Interviewer: Which surface of the target does this binder cover?

Designer: A tyrosine-rich loop and the neighbouring strands of AmmeMemoRadiSam system protein A from the Parcubacteria group, possibly one domain of that protein. All the complexes are models, and every binding outcome is a prediction drawn from them.

Interviewer: The target sequence is: MDNQNIYCQLAKQAIKNYLESGNAPATPQNLPEHFYTKKCGVFVTIKKGDQLRGCIGTYLPTKENLPQEIIDNAVAAAVRDNRFNPVELHELDRLTFEVSLLNEPEQILDLESHDPKKHGLIVKSVDYPYKTGLLLPDIDGVDTPQEQFLVCCQKAGINPAKENVELYRFEVEKYTN

The starting design, a 63-residue minibinder, is: MISKEELKEMVEKYKDASEEELEEFYDKMTKYLKKNAKDEDELEDYMEKLEFLMAEIANGYKQ

A model of the two together, with the target as the first chain:
Amino acid sequence: MDNQNIYCQLAKQAIKNYLESGNAPATPQNLPEHFYTKKCGVFVTIKKGDQLRGCIGTYLPTKENLPQEIIDNAVAAAVRDNRFNPVELHELDRLTFEVSLLNEPEQILDLESHDPKKHGLIVKSVDYPYKTGLLLPDIDGVDTPQEQFLVCCQKAGINPAKENVELYRFEVEKYTN
Amino acid sequence: MISKEELKEMVEKYKDASEEELEEFYDKMTKYLKKNAKDEDELEDYMEKLEFLMAEIANGYKQ
Repeated sequence: MDNQNIYCQLAKQAIKNYLESGNAPATPQNLPEHFYTKKCGVFVTIKKGDQLRGCIGTYLPTKENLPQEIIDNAVAAAVRDNRFNPVELHELDRLTFEVSLLNEPEQILDLESHDPKKHGLIVKSVDYPYKTGLLLPDIDGVDTPQEQFLVCCQKAGINPAKENVELYRFEVEKYTN
Repeated sequence: MISKEELKEMVEKYKDASEEELEEFYDKMTKYLKKNAKDEDELEDYMEKLEFLMAEIANGYKQ
């Protein structure tokens, strides 16, 4: 295991502390300054080999700062993704982590220049804005803008034949170990 | 006016609701908030909270 970045180290350490004690760690105070001034949505992806093990995130900032957003979403990805059993301490060293920082989404009018390998997509219902679906960029099996759009609609309970939608795209800064 | 804590509790009851039930609830709460908010700022604040809470139970951004 060669982990050269703070983002993945923070995610892994947060999970380790939680699994050992039942509590997430306190936010560290000794990180580079930009960690405490930047606020953004964060997704933490956990993999075991090539297989997804958990992925939870927020698409807008919900915490005081970036370290707290990473810590909370890392723990959630490990133990609160109901698609998977909670991560156990004995498997932790066999897992890899991906921390995705979401740039501020921009509204788009159509998918003509959208690349689902580069861009994430958010689809929001005009009449029922709580219906919001999101996919990160570069998801296996999602190869076209239309596929990305339809999956977003499905996740949000949006019928695109009957509802007007707003589209937003974003990019991620991805950090992997 | 209901409190934001009461709003949260009401939304949580819809965790397993159908799409039609969520739409009906959203419409009813929107009408209630428009009638009971003291001004536009309170209305916008409560509408933002409602949409956030309902988006969370809908799970549209879970990967």

The first trial is E19D+Y26D, in the binder's second helix. Glu19 grazes target Tyr130 and Gly157, while Tyr26 lies against target Tyr128, Pro129 and Tyr130. How does the variant compare with the start?

Designer: It is predicted to bind far more weakly, with no reliable placement on the target. A short, charged aspartate probably cannot replace a ring against that loop, though either replacement could contribute.

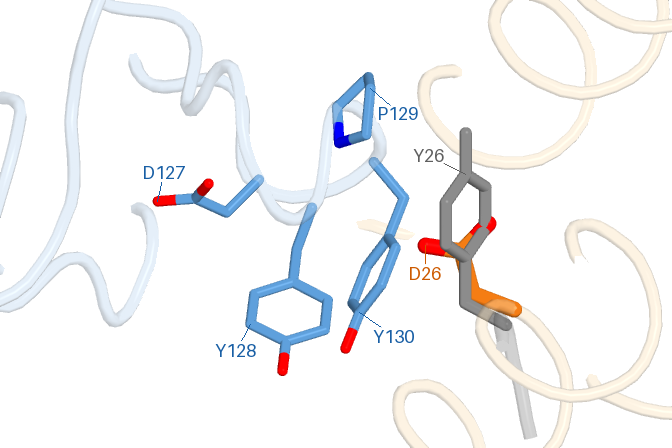
Y26D near target Tyr128, Pro129 and Tyr130, with the old side chain gray, the new one orange and target residues blue. Dashes in these pictures mark polar contacts in a single prediction; the description keeps to bonds found in a majority of the models.

Interviewer: E56R reverses a charge in the third helix, where Glu56 has no steady target contact. What is the expected outcome?

Designer: Binding is expected to be unchanged. The arginine only brushes target Ile56, apparently too little to matter. The start remains the running best.

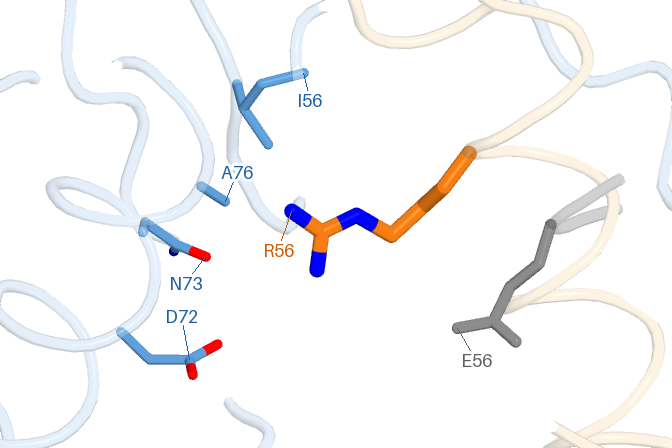
E56R near target Ile56, Asp72 and Asn73.

Interviewer: Y26S+Q63A changes Tyr26 and the binder's tail. Gln63 rests against target Phe43, Cys55, Leu135 and Leu136, and hydrogen-bonds to target Arg83 and the backbone of Leu134 and Leu136. Is predicted binding weaker or stronger?

Designer: Much weaker, most likely, and the model finds no convincing arrangement. Both replacements shrink well-connected side chains, so either could be responsible.

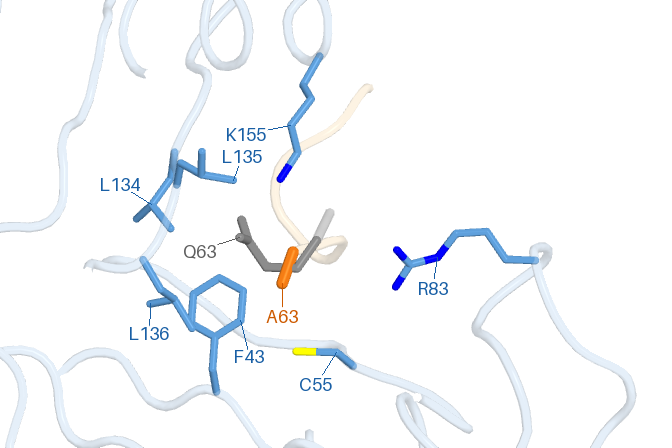
Q63A near target Phe43, Cys55, Leu134 and Leu136.

Interviewer: A55L+Q63W enlarges Gln63 and third-helix Ala55, which touches target Tyr130. Which way does predicted affinity shift?

Designer: Neither way, really. Leu55 meets target Tyr59. Trp63 keeps the backbone bond to target Arg83 and leans on target Leu134 and Lys155, while binder Gly60 and Lys62 each lose a hydrogen bond. New packing may offset those losses.

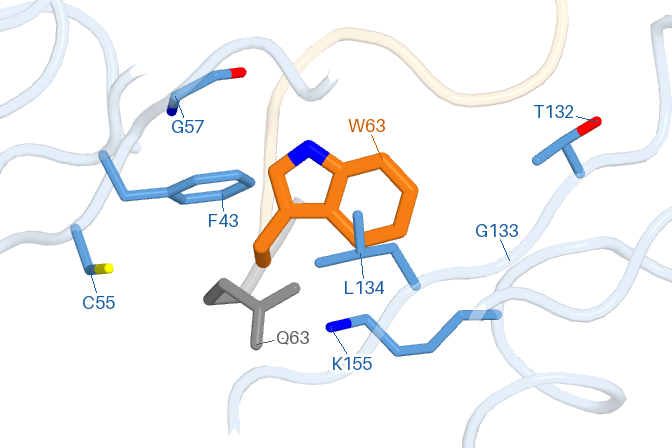
Q63W near target Phe43, Leu134 and Lys155.

Interviewer: Y26G+G60M replaces Tyr26 along with the tail's Gly60, which bonds backbone to backbone with target Leu134. How does it compare?

Designer: Predicted binding is far weaker, with no dependable complex. Glycine removes the ring and may loosen the helix, while methionine could crowd the tail.

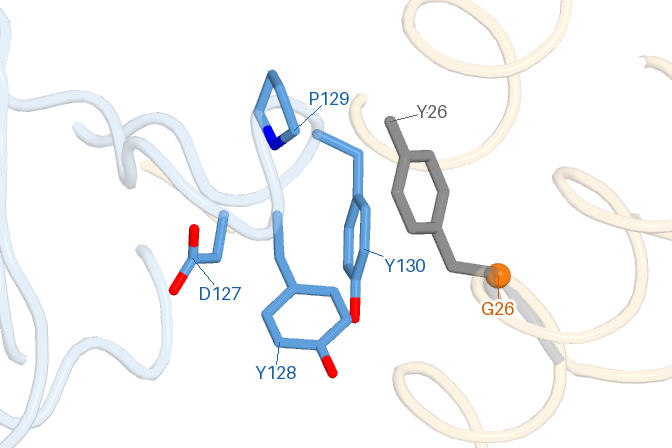
Y26G overlaid on the earlier pose, near target Tyr128, Pro129 and Tyr130.

Interviewer: In M10K+A58K, first-helix Met10 has no steady target contact, and third-helix Ala58 just reaches target Lys155. What do you expect?

Designer: Probably no change in modelled binding. Lys10 makes no steady contact either, and Lys58 lies against target Tyr130. Binder Tyr61 gains a backbone bond to target Gly57, but Gly60's bond and some tail packing disappear, perhaps an even trade.

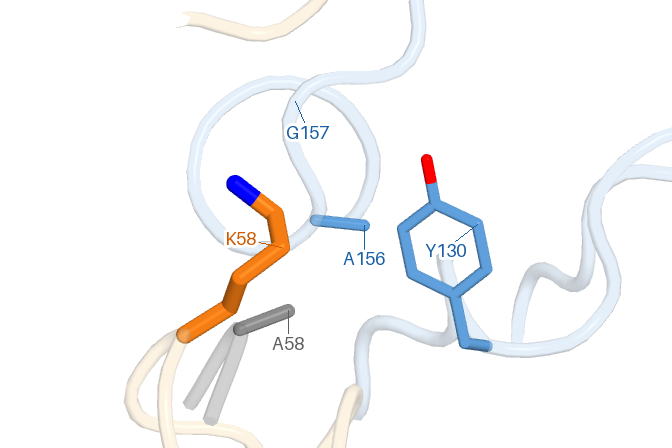
A58K near target Tyr130, Ala156 and Gly157.

Interviewer: Y26R+E51T changes Tyr26 and third-helix Glu51, both of which touch target Pro129. Is it predicted to bind more weakly or more strongly?

Designer: Far more weakly, most likely, with no trustworthy pose. Every variant lacking Tyr26 has fared this way, suggesting its ring matters, although each carries a second replacement.

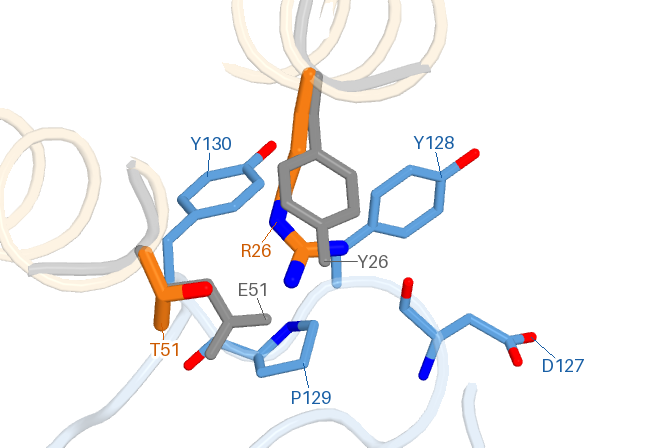
Y26R+E51T overlaid on the earlier pose, near target Tyr128, Pro129 and Tyr130.

Interviewer: K62Y alters the tail's Lys62, which touches target Ile56 and hydrogen-bonds to target Asn82 and Lys155. Where does predicted affinity go?

Designer: It likely stays level. The pose shifts, and Tyr62 settles against target Phe43, Tyr59, Thr132 and Leu134, bonding to Gly57's backbone. Binder Gly60 loses its bond, so the tail seems to exchange one grip for another. The start is still the running best.

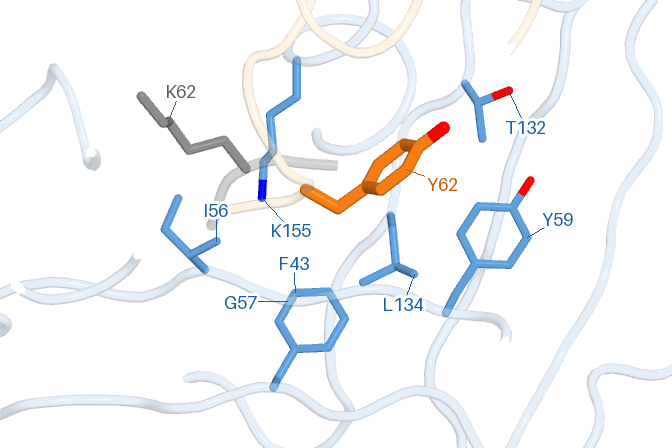
K62Y near target Phe43, Gly57, Tyr59 and Leu134.

Interviewer: L22M+E23R is in the second helix. Leu22 touches target Tyr130. Glu23 contacts target Tyr128, bonds to Tyr130 through its backbone, and forms a salt bridge with target Lys131. How does this compare?

Designer: It is predicted to bind more tightly and becomes the running best. Met22 still touches target Tyr130. Arg23 keeps the Tyr128 contact and backbone bond but gives up the salt bridge. Binder Phe52 now meets target Tyr59, which may help, though neither replacement can be credited alone.

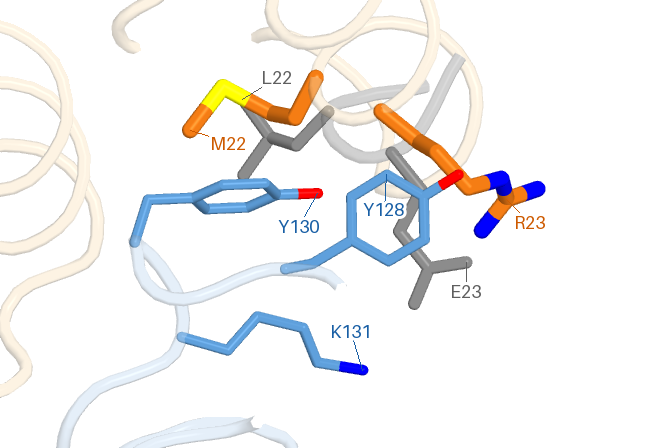
L22M+E23R near target Tyr128, Tyr130 and Lys131.

Interviewer: On that design, M22W+A55L enlarges two residues touching target Tyr130. What is the expected outcome?

Designer: Much diminished binding is predicted. Trp22 stays on target Tyr130, and Leu55 reaches target Tyr59 and Thr132. Binder Arg23 and Gly60 lose their backbone bonds, and binder Glu19 nears the like-charged target Glu163. Leu55 was tolerated earlier, so I suspect crowding from the tryptophan or the combination.

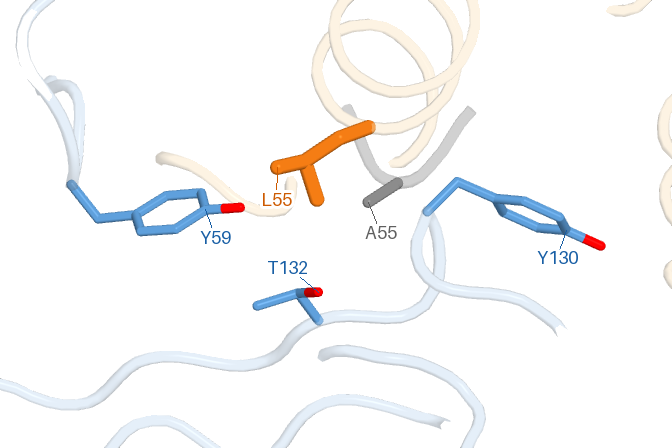
A55L near target Tyr59, Tyr130 and Thr132.

Interviewer: R23E+E51L restores the glutamate where Arg23 touches target Tyr128, and replaces Glu51 against target Pro129. Is modelled binding weaker or stronger?

Designer: Weaker, most likely. Leu51 adds contact with target Tyr130. Glu23 regains the bridge to target Lys131 but sits near target Glu163, and binder Phe52 leaves target Tyr59. Repulsion and lost packing may outweigh the gains.

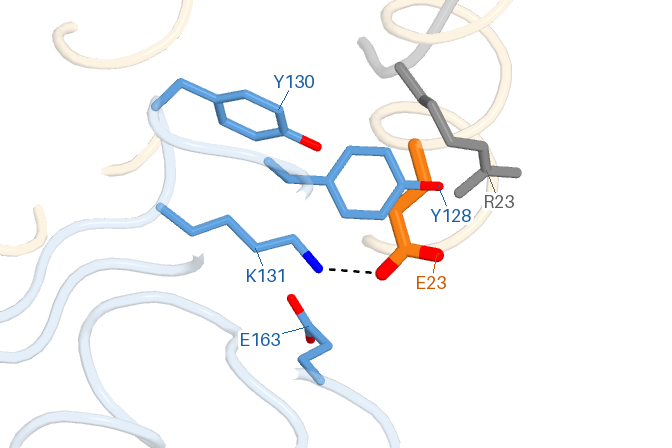
R23E near target Tyr128, Lys131 and Glu163.

Interviewer: E19Q+E51F replaces Glu19, now salt-bridged to target Lys131, and Glu51 beside target Pro129. Which direction does computed affinity take?

Designer: Downward; it likely drops sharply, and no credible complex emerges. Neutral glutamine cannot keep the salt bridge, and phenylalanine may be too bulky at 51. The two effects cannot be separated.

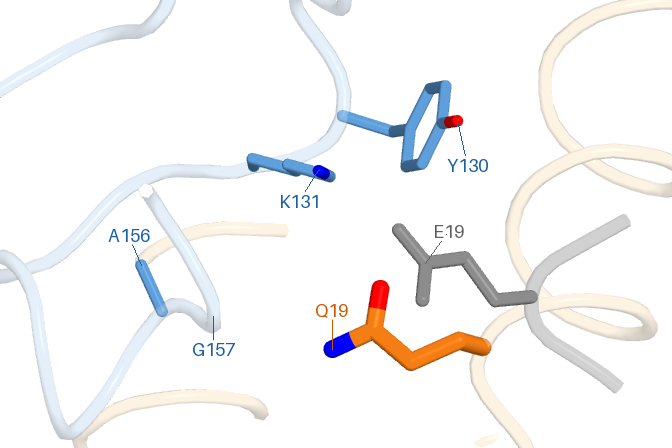
E19Q near target Tyr130 and Lys131.

Interviewer: A58M+N59G sits where the third helix becomes the tail. Both old residues just skim target Lys155. How does the variant compare?

Designer: Predicted binding is tighter, so both replacements are carried forward. Met58 lies on target Tyr130 as binder Ala55 leaves it, and Gly59 still skims target Lys155. Binder Glu51 also reaches target Tyr130, and binder Tyr61 meets target Leu134. Methionine may cover the ring better while glycine eases the turn.

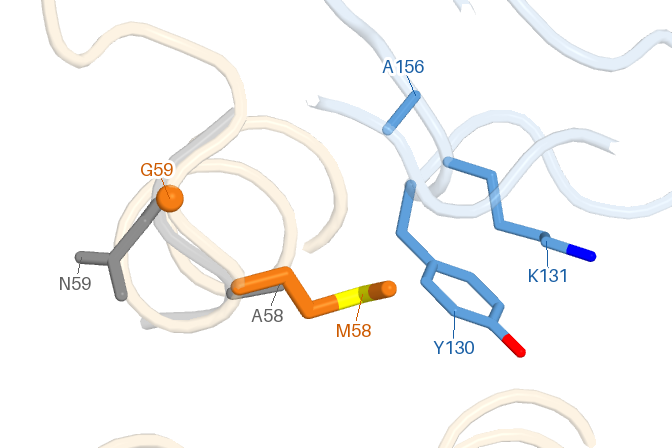
A58M+N59G near target Tyr130, Lys131 and Ala156.

Interviewer: R23K+M54R replaces Arg23, against target Tyr128, and third-helix Met54, against target Tyr130. What do you expect?

Designer: Binding is expected to diminish. Both new residues touch target Tyr130, and Arg54 bonds to its backbone. But the pose shifts, with binder Tyr26 leaving target Tyr128 and binder Glu51 leaving target Pro129 and Tyr130. New hydrogen bonds apparently fail to repay that packing.

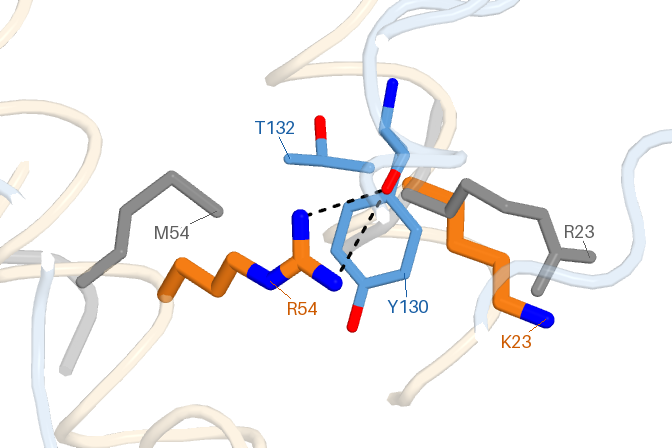
R23K+M54R near target Tyr130 and Thr132, with the old binder overlaid on the new pose.

Interviewer: Y61F removes a hydroxyl from the tail, where Tyr61 touches target Tyr59, Thr132 and Leu134. Is predicted binding weaker or stronger?

Designer: Stronger, most likely, making this the running best. Phe61 rests on target Thr58 and Tyr59. Dropping the hydroxyl may spare the cost of burying a polar group, but the contacts alone don't explain the gain.

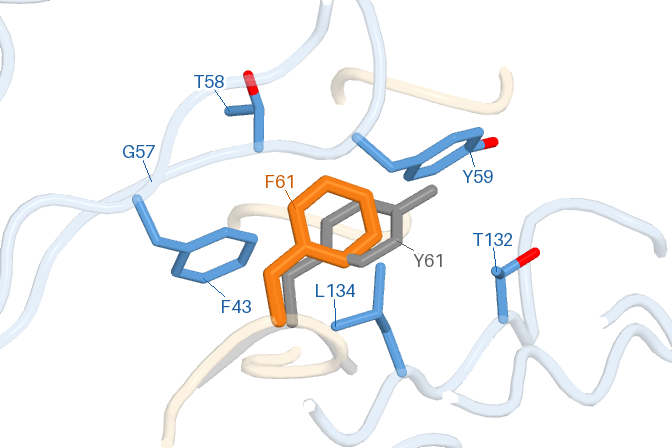
Y61F near target Thr58, Tyr59, Thr132 and Leu134.

Interviewer: In D27W+K62Y, second-helix Asp27 now only grazes target Tyr128, while Lys62 touches target Arg83 and bonds through its backbone to target Lys155. Which way does predicted affinity move?

Designer: It likely drops, so the running best stands. Tyr62 keeps both contacts, Trp27 finds no steady partner, and binder Tyr26 loses target Tyr128. Since K62Y alone was neutral earlier, tryptophan may be disturbing its neighbour, though the surrounding design has changed too.

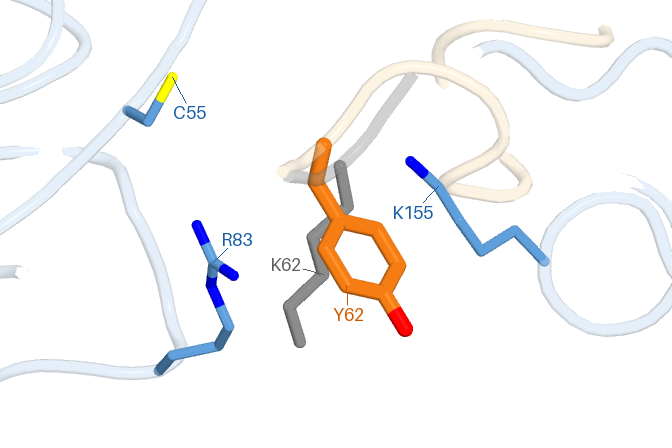
K62Y near target Cys55, Arg83 and Lys155.

Interviewer: Which design is best overall?

Designer: The one carrying L22M+E23R+A58M+N59G+Y61F, predicted to bind far better than the start, with a confidently modelled interface. Its sequence is: MISKEELKEMVEKYKDASEEEMREFYDKMTKYLKKNAKDEDELEDYMEKLEFLMAEIMGGFKQ

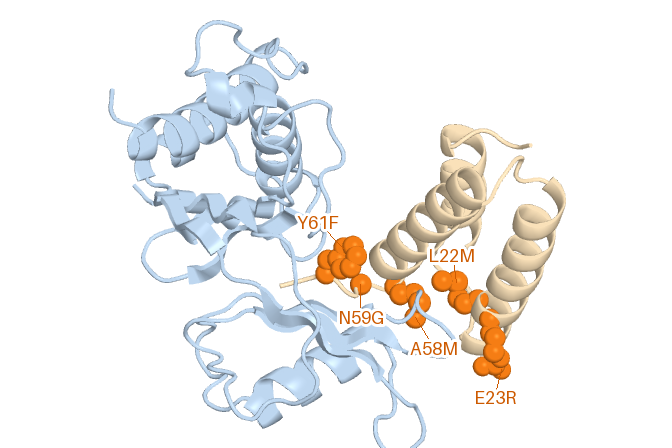
The final complex, with the target pale blue, the binder pale orange and side chains differing from the start as orange spheres.

Interviewer: So what does this target want from a binder?

Designer: The predictions favor close packing around the target's Tyr128, Pro129 and Tyr130. On the binder, that means tyrosine at 26, arginine at 23, glutamate at 51 and methionines at 54 and 58, with Glu19 pairing with target Lys131.

They also favor phenylalanines at binder positions 52 and 61 against target Thr58 and Tyr59, and a glycine-rich tail whose Gly60 bonds to target Leu134. Binder Gln63 adds bonds to the target's backbone, though positions 62 and 63 have each tolerated an aromatic residue.

They argue against losing Tyr26, putting tryptophan at 22 or 27, or bringing acidic groups near target Glu163. Those cautions come from paired replacements, so they are less certain than the preference for phenylalanine at 61.